Scientist: The target is the bacterial addiction module toxin RelE: MLKNLYWIASARKDMKEMPEEVQDVFGYALHLAQCGKKHSDAKVMTGFSGAGVLEVVEDYETDTYRAVYTVKIEDAVYVLHVFKKKSKKGIATPKPDMDKIRERLKQAEEHANSLRGK

The starting binder is a nanobody: EVQLVESGGGLVQAGDSLRLSCTASGRTLSNYDMAWFRQAPGKEREFVSVIYTRFDDTDYADSVRGRFSISADSAKNTVYLQMNSLKPEDTAVYYCAVRPRGSPTGYRDEDSYDHWGQGTQVTVSS

Computed backbone of the complex, before any changes:
């Protein structure tokens, strides 16, 4: 049985604005997560204290795209942020994107609490 | 614009094997997710298997895992379903289907597939 998939804030809209090639790669990674598997290129993001926050990176043409999602909140997959990195220099997630990820992780935890019977 | 034609169905005995084919026309399948679904009499259509041709990977419903194998031949624009150790409960009309590009979820959901073949009957007698 597949885990539920939830999209936080604008994450779904942002995904649909990505090139189709990127959408298909990220969709595959999210499906694997729903099956309890991890995409081979998914990496655990540091600084999230075991919340199971993963990132998949896709280079398409001259741009780099990222999808950030969780896999350990209530047997569900929460898509937190999908974005294009404006520069290929460095590997660090830009601060505005990191801030969104932190805020939306809180929203995902709140959503999961609202679904819990207690 | 895309047309899918299944073939290879028939009447077989429990324990037998059968190979279904799905040949596409109107577009090249190598960039699309292809799936098999089946519908038994009086039941809802259910997911059987999908091949992620771009990612060289596959997925299966639990009821067929280990017995069925999905594969593709891009030169023939054809997807296959090898069905081994067939059981009477595998009796169904089998459909192949394709998902549009830019569809990031719903790989097992029949509603995410936009083109379907006409189906081929598989009957497994005990």
């Amino acid at each position: 049985m597949l885990k539920n998939l939830y999209w936080i804030a604008s994450a779904r809209k942002d995904m649909k604005e990505m090139p189709e090639e990127v959408q298909d790669v990220f969709g595959y990674a999210l499906h694997l997560a729903q099956c309890g598997k991890k995409h081979s290129d998914a990496k655990v993001m540091t600084g999230f204290s075991g919340a199971g926050v993963l990132e998949v990176v896709e280079d398409y043409e001259t741009d780099t795209y990222r999808a950030v999602y969780t896999v350990k909140i209530e047997d569900a997959v929460y898509v937190l942020h999908v974005f294009k990195k404006k520069s290929k220099k460095g590997i660090a997630t830009p601060k505005p994107d990191m801030d969104k990820i932190r805020e939306r992780l809180k929203q995902a935890e709140e959503h999961a609490n609202s679904l819990r019977g207690k | 614009e895309v047309q899918l034609v299944e073939s290879g169905g028939g009447l077989v005995q429990a324990g037998d094997s059968l190979r279904l084919s799905c040949t596409a026309s109107g577009r090249t399948l190598s960039n699309y997710d292809m799936a098999w679904f089946r519908q038994a009499p009086g039941k809802e259509r259910e997911f059987v298997s999908v091949i992620y041709t771009r990612f060289d990977d596959t997925d299966y419903a639990d009821s067929v895992r280990g017995r069925f194998s999905i594969s593709a031949d891009s030169a023939k624009n054809t997807v296959y379903l090898q069905m081994n150790s067939l059981k009477p409960e595998d009796t169904a009309v089998y459909y192949c289907a394709v998902r549009p590009r830019g569809s990031p979820t719903g790989y097992r959901d029949e509603d995410s597939y936009d083109h379907w073949g006409q189906g081929t009957q598989v009957t497994v007698s005990s």

Where do they meet?

Colleague: Mostly along the target's helical surface. The binder's CDR2 and CDR3 loops cover acidic Glu21 and Asp24 and the neighbouring Val25, Gly27, Tyr28 and His31. CDR3 also reaches target Leu2, Leu5, Trp7, Met15 and Lys16. Numbering runs sequentially along each chain, without an antibody scheme. Every structure and every change in binding here is a computational estimate, not a measurement.

Scientist: Is the binder edit Ser103 to Arg deleterious to binding?

Colleague: Yes, it is predicted to be highly deleterious. This CDR3 serine only grazes target Asp24, yet with arginine the binder has no reliable placement. There may be too little room for a long side chain, though the contacts don't settle that.

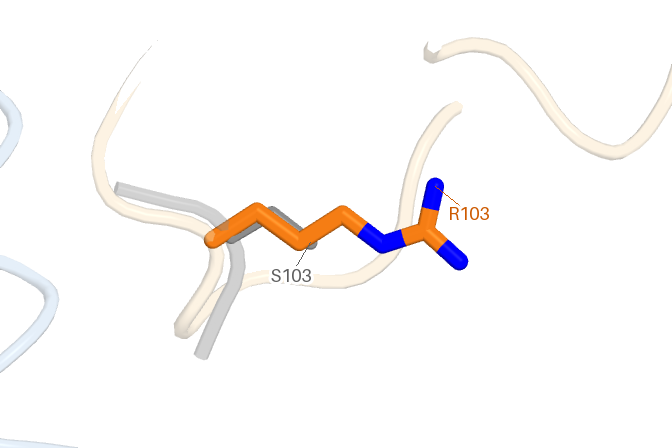
Binder Ser103 to Arg, with the old side chain gray and the new one orange; target residues, otherwise blue, are too distant to appear. Only one of the repeated predictions is pictured each time, with dashes for its possible hydrogen bonds; the text counts only contacts that most of the models share.

Scientist: Does Thr105 to Ile weaken or strengthen the binder's grip?

Colleague: It greatly weakens the predicted grip. Thr105 in CDR3 rests against target Leu5 and Trp7, and isoleucine leaves the binding mode uncertain. Despite those hydrophobic neighbours, the position may prefer a polar group.

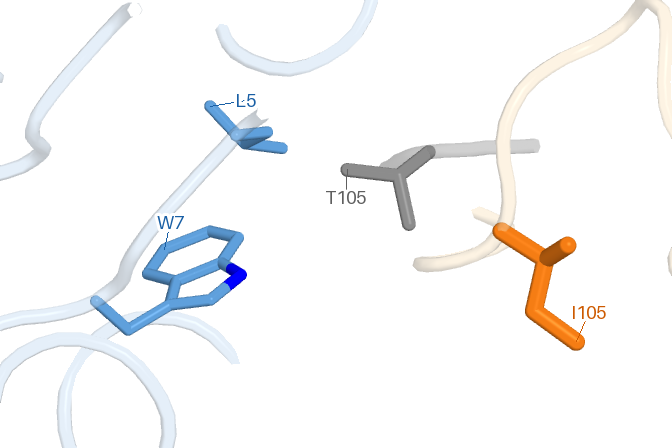
Binder Thr105 to Ile, overlaid on the earlier pose beside target Leu5 and Trp7.

Scientist: Tell me if Tyr107 to Leu compromises binding.

Colleague: Yes, predicted binding is badly compromised. This CDR3 tyrosine lies against target Gly27 and His31 and hydrogen-bonds to the Tyr28 backbone. Leucine yields no dependable complex, perhaps because a flat ring better covers the surface that glycine leaves open.

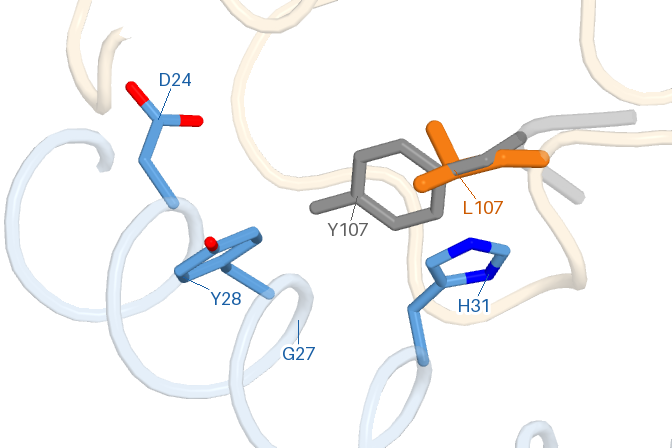
Binder Tyr107 to Leu, with target Asp24, Gly27, Tyr28 and His31.

Scientist: Is Arg101 to Glu deleterious?

Colleague: Yes, severely so in the prediction. Arg101 in CDR3 forms salt bridges with target Glu21 and Asp24, whereas the glutamate variant cannot be placed with confidence. The acidic patch probably repels the reversed charge.

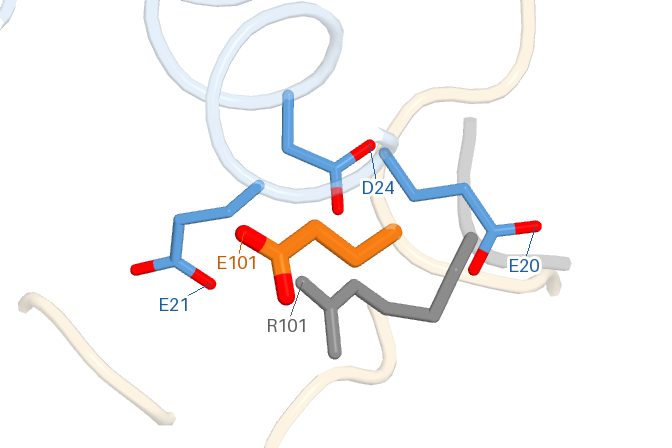
Binder Arg101 to Glu, overlaid on the earlier pose beside target Glu20, Glu21 and Asp24.

Scientist: Could you say whether Phe55 to Tyr weakens or strengthens the grip?

Colleague: It weakens the modelled grip sharply. Phe55 in CDR2 nestles against target Asp24, Val25 and Tyr28, and tyrosine gives no trustworthy arrangement. Its extra hydroxyl may be crowded or costly to bury.

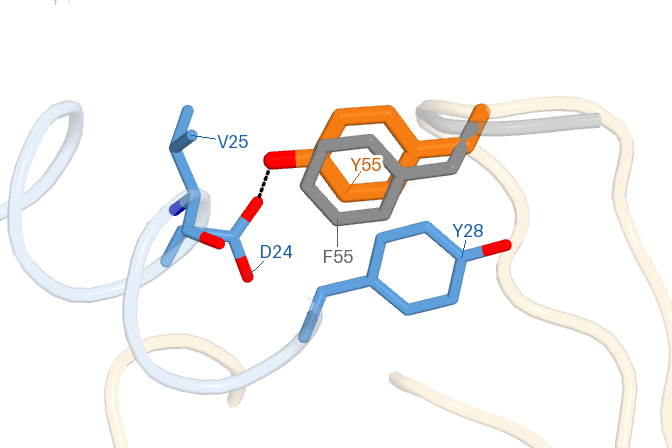
Binder Phe55 to Tyr, with target Asp24, Val25 and Tyr28.

Scientist: Tell me if Phe55 to Ile compromises binding.

Colleague: Yes, computed binding falls steeply. The ring that meets target Val25 and Tyr28 is gone, and no clear docking emerges. Hydrophobic character alone seems insufficient here.

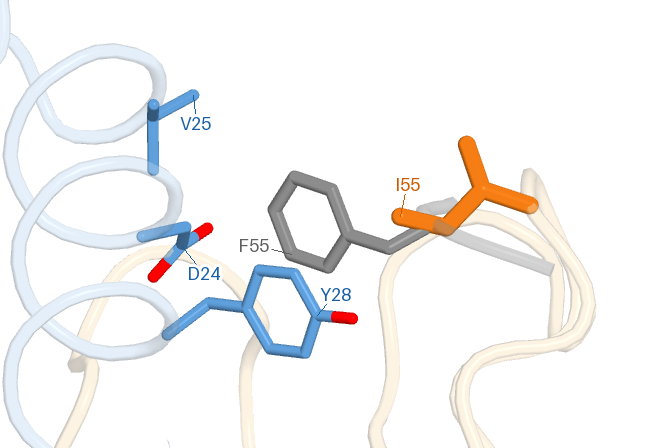
Binder Phe55 to Ile, overlaid on the earlier pose beside target Asp24, Val25 and Tyr28.

Scientist: Is Arg108 to Glu deleterious to binding?

Colleague: Yes, the predicted loss is large. Arg108 in CDR3 leans on target Leu2, and glutamate leaves the complex uncertain. The arginine has no salt bridge to the target, so its contacts don't readily explain so big an effect.

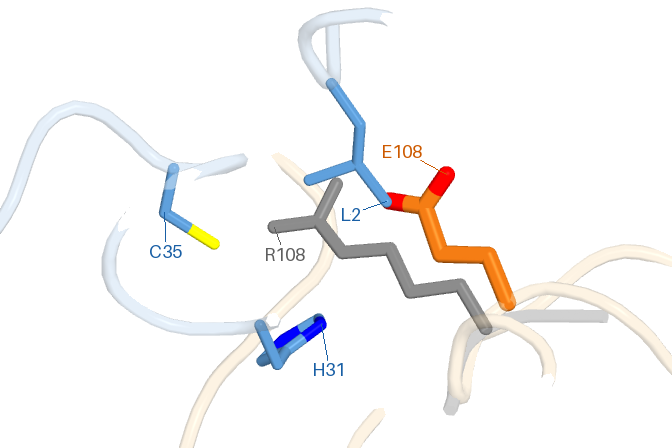
Binder Arg108 to Glu, overlaid on the earlier pose beside target Leu2, His31 and Cys35.

Scientist: Does Gly102 to Arg loosen or tighten the grip?

Colleague: It is expected to loosen it greatly. The backbone of this CDR3 glycine hydrogen-bonds to target Lys16 and Asp24, while arginine gives no convincing fit. Such a close approach may leave no space for a side chain.

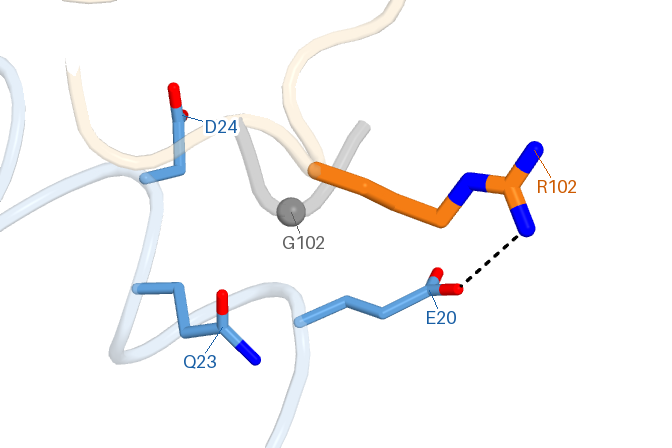
Binder Gly102 to Arg, with target Glu20, Gln23 and Asp24.

Scientist: Tell me if Gly102 to Pro compromises binding.

Colleague: Yes, predicted binding suffers heavily, again without a reliable placement. Proline lacks an amide hydrogen and restricts the backbone, either of which could disrupt glycine's hydrogen bonds. The starting nanobody remains the best design so far.

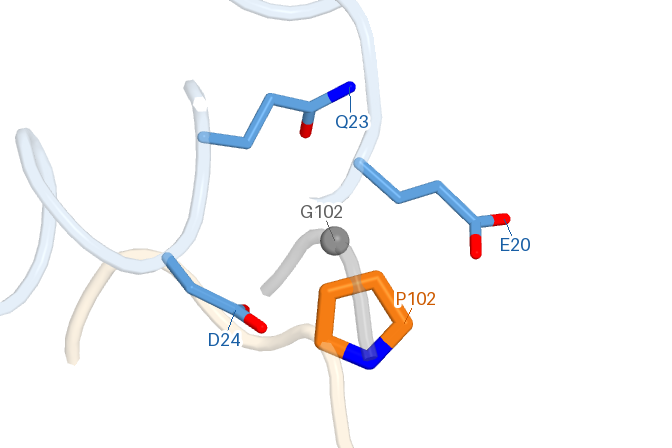
Binder Gly102 to Pro, with target Glu20, Gln23 and Asp24.

Scientist: Is Tyr107 to Phe deleterious?

Colleague: No, it is predicted to be advantageous, and it joins the best design so far. The hydrogen bond to the backbone of target Tyr28 disappears, but the ring now presses against Tyr28 as well as Gly27 and His31. Together with the leucine trial, this suggests that the ring matters and the hydroxyl is dispensable.

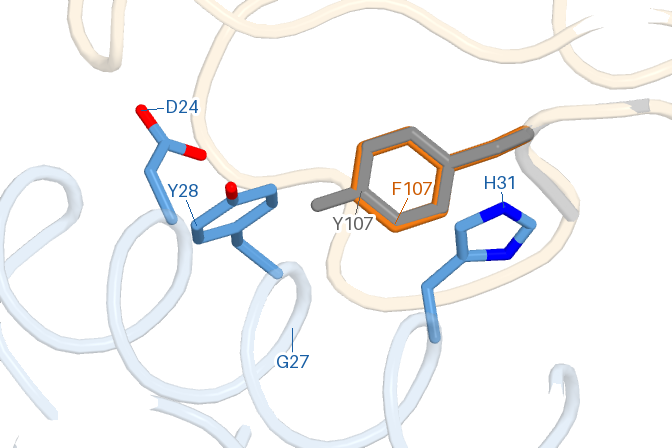
Binder Tyr107 to Phe, with target Asp24, Gly27, Tyr28 and His31.

Scientist: With Phe107 in the binder, does Arg54 to Tyr weaken or strengthen the grip?

Colleague: It weakens the computed grip drastically. In this design, Arg54 of CDR2 lies against target Asp24 and forms a salt bridge with it. Tyrosine yields no well-defined complex, plausibly because that charge pairing is lost.

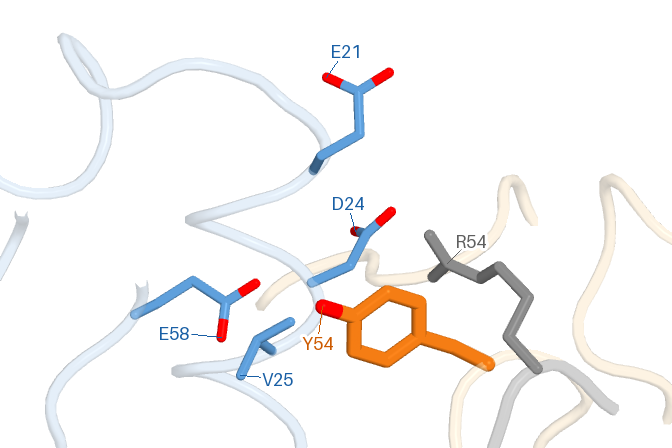
Binder Arg54 to Tyr, overlaid on the earlier pose beside target Glu21, Asp24, Val25 and Glu58.

Scientist: Tell me if Pro104 to Trp compromises binding.

Colleague: Yes, modelled binding is far poorer. Pro104 in CDR3 fits against target Met15, Lys16 and Gln23, and tryptophan leaves the docking in doubt. It may be too bulky, or the loop may need proline's rigidity.

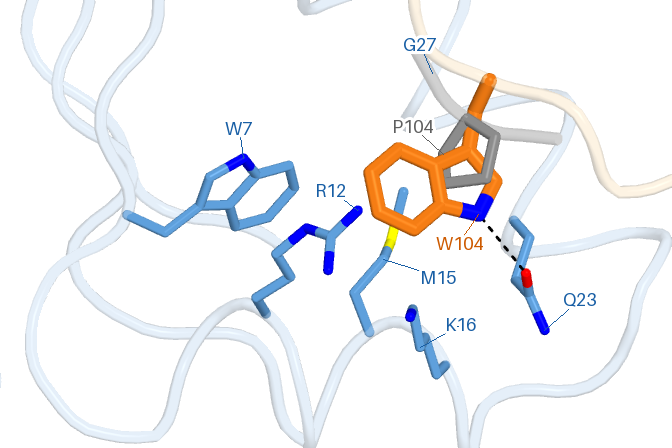
Binder Pro104 to Trp, with target Trp7, Arg12, Met15, Lys16, Gln23 and Gly27.

Scientist: Is Phe55 to Leu deleterious?

Colleague: Yes, strongly so by prediction. Phenylalanine still covers target Asp24, Val25 and Tyr28, whereas leucine produces no credible arrangement. With tyrosine and isoleucine also faring badly, this spot appears to want an unsubstituted aromatic ring.

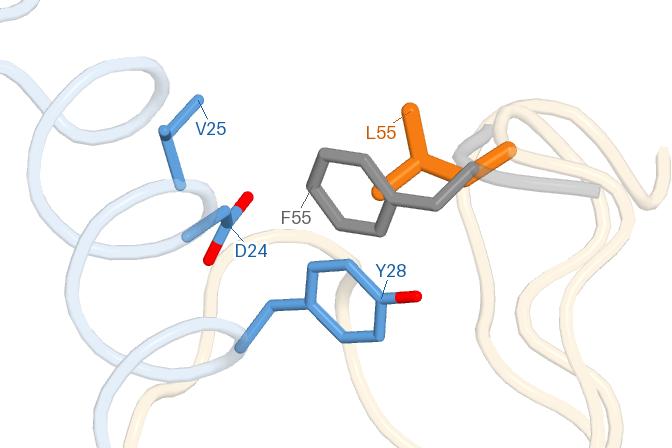
Binder Phe55 to Leu, overlaid on the earlier pose beside target Asp24, Val25 and Tyr28.

Scientist: Could you say whether Asp57 to Thr weakens or strengthens the grip?

Colleague: It weakens the predicted grip, so aspartate stays. Asp57 in CDR2 both touches target Tyr28 and hydrogen-bonds to it. Threonine keeps the contact but loses the bond, which probably accounts for the decline.

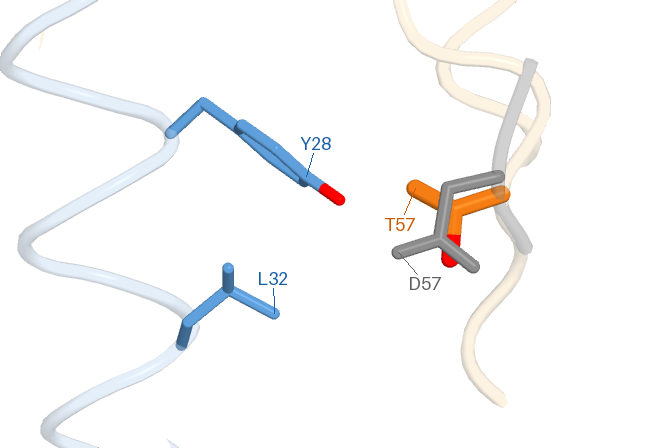
Binder Asp57 to Thr, with target Tyr28 and Leu32.

Scientist: Tell me if Thr105 to Glu compromises binding.

Colleague: It doesn't; it strengthens predicted binding and is carried forward with Phe107. In this design threonine simply rests on target Trp7. Glutamate keeps that contact, hydrogen-bonds to Trp7 and forms a salt bridge with target Arg12. Isoleucine can make neither bond, which may help explain why the two edits differ.

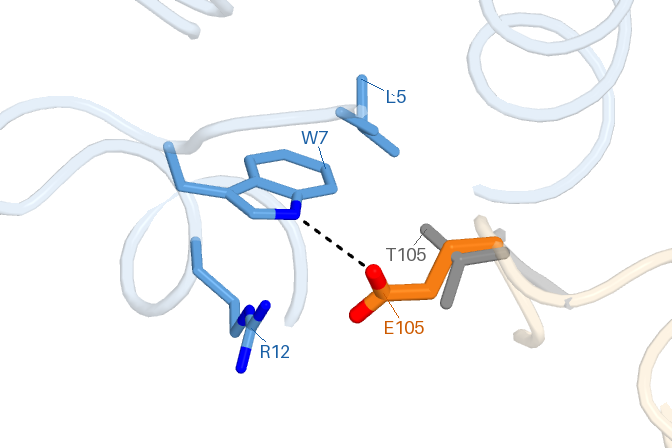
Binder Thr105 to Glu, with target Leu5, Trp7 and Arg12.

Scientist: Is Arg101 to Leu deleterious?

Colleague: Yes, it is computed to be far worse than the best design so far. Arginine lies along target Glu20 and pairs with the charges of Glu21 and Asp24, while leucine merely brushes Glu20 and Asp24. Both removing and reversing the charge are costly, so a positive side chain seems necessary.

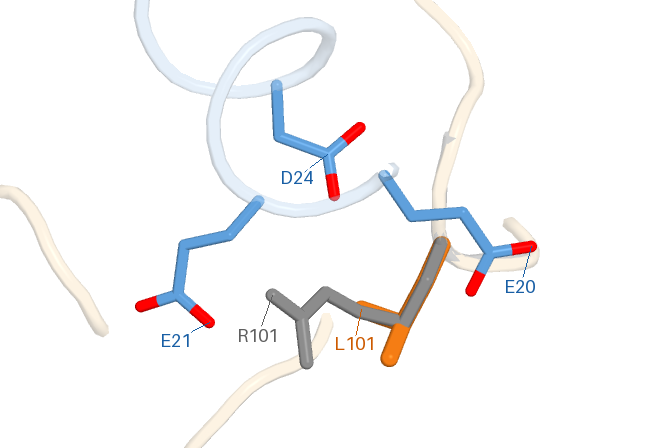
Binder Arg101 to Leu, with target Glu20, Glu21 and Asp24.

Scientist: Does Tyr52 to Leu weaken or strengthen the grip?

Colleague: It strengthens the modelled grip, and the edit is kept. Tyr52 in CDR2 sits against target Tyr28 and hydrogen-bonds to His31, while leucine retains only the Tyr28 contact. A smaller side chain may fit more comfortably, but the contacts alone don't explain the gain.

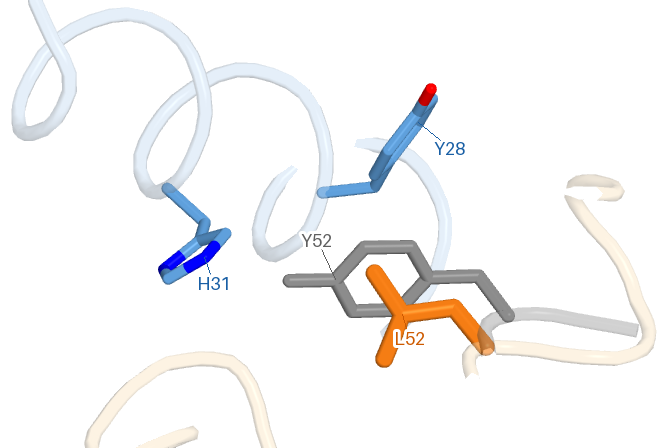
Binder Tyr52 to Leu, with target Tyr28 and His31.

Scientist: Which design is best overall?

Colleague: The one combining Tyr52 to Leu, Thr105 to Glu and Tyr107 to Phe. It is predicted to be far better than the start, with a confidently modelled interface. Its sequence is: EVQLVESGGGLVQAGDSLRLSCTASGRTLSNYDMAWFRQAPGKEREFVSVILTRFDDTDYADSVRGRFSISADSAKNTVYLQMNSLKPEDTAVYYCAVRPRGSPEGFRDEDSYDHWGQGTQVTVSS

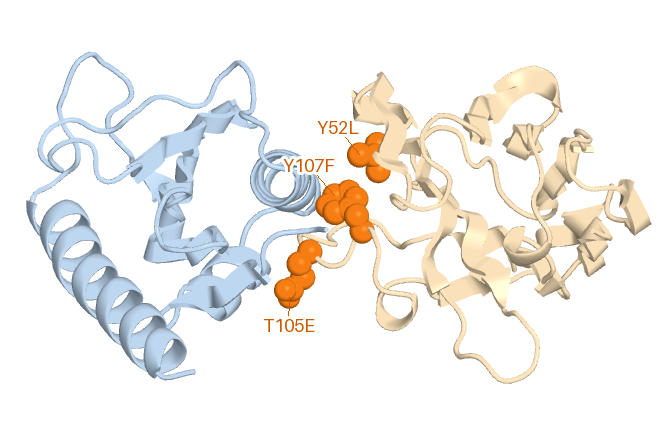
The whole final complex, with the target pale blue, the binder pale orange and the side chains that differ from the start as orange spheres.

Scientist: What does this target want from a binder?

Colleague: The predictions favor matched charges: binder Arg54 and Arg101 at the acidic patch around target Asp24, and binder Glu105 beside target Arg12 and Trp7. Around target Tyr28, they favor nonpolar side chains on the binder, with phenyl rings at 55 and 107 and leucine at 52, supported by a hydrogen bond from Asp57. They also favor keeping the binder's compact Gly102, Ser103 and Pro104 stretch, whose backbone bonds to target Lys16 and Asp24, and keeping Arg108 against target Leu2. Binder Asp59 and framework Asp62 hydrogen-bond to target His31 and the Met1 backbone respectively, though no trial tests them.

On the binder, the predictions argue against bulky residues at 102 to 104, proline at 102, isoleucine at 105, threonine at 57 and giving up the interface arginines. They likewise disfavor replacing the ring at 55 or 107 with an aliphatic chain, or putting a hydroxyl on either ring.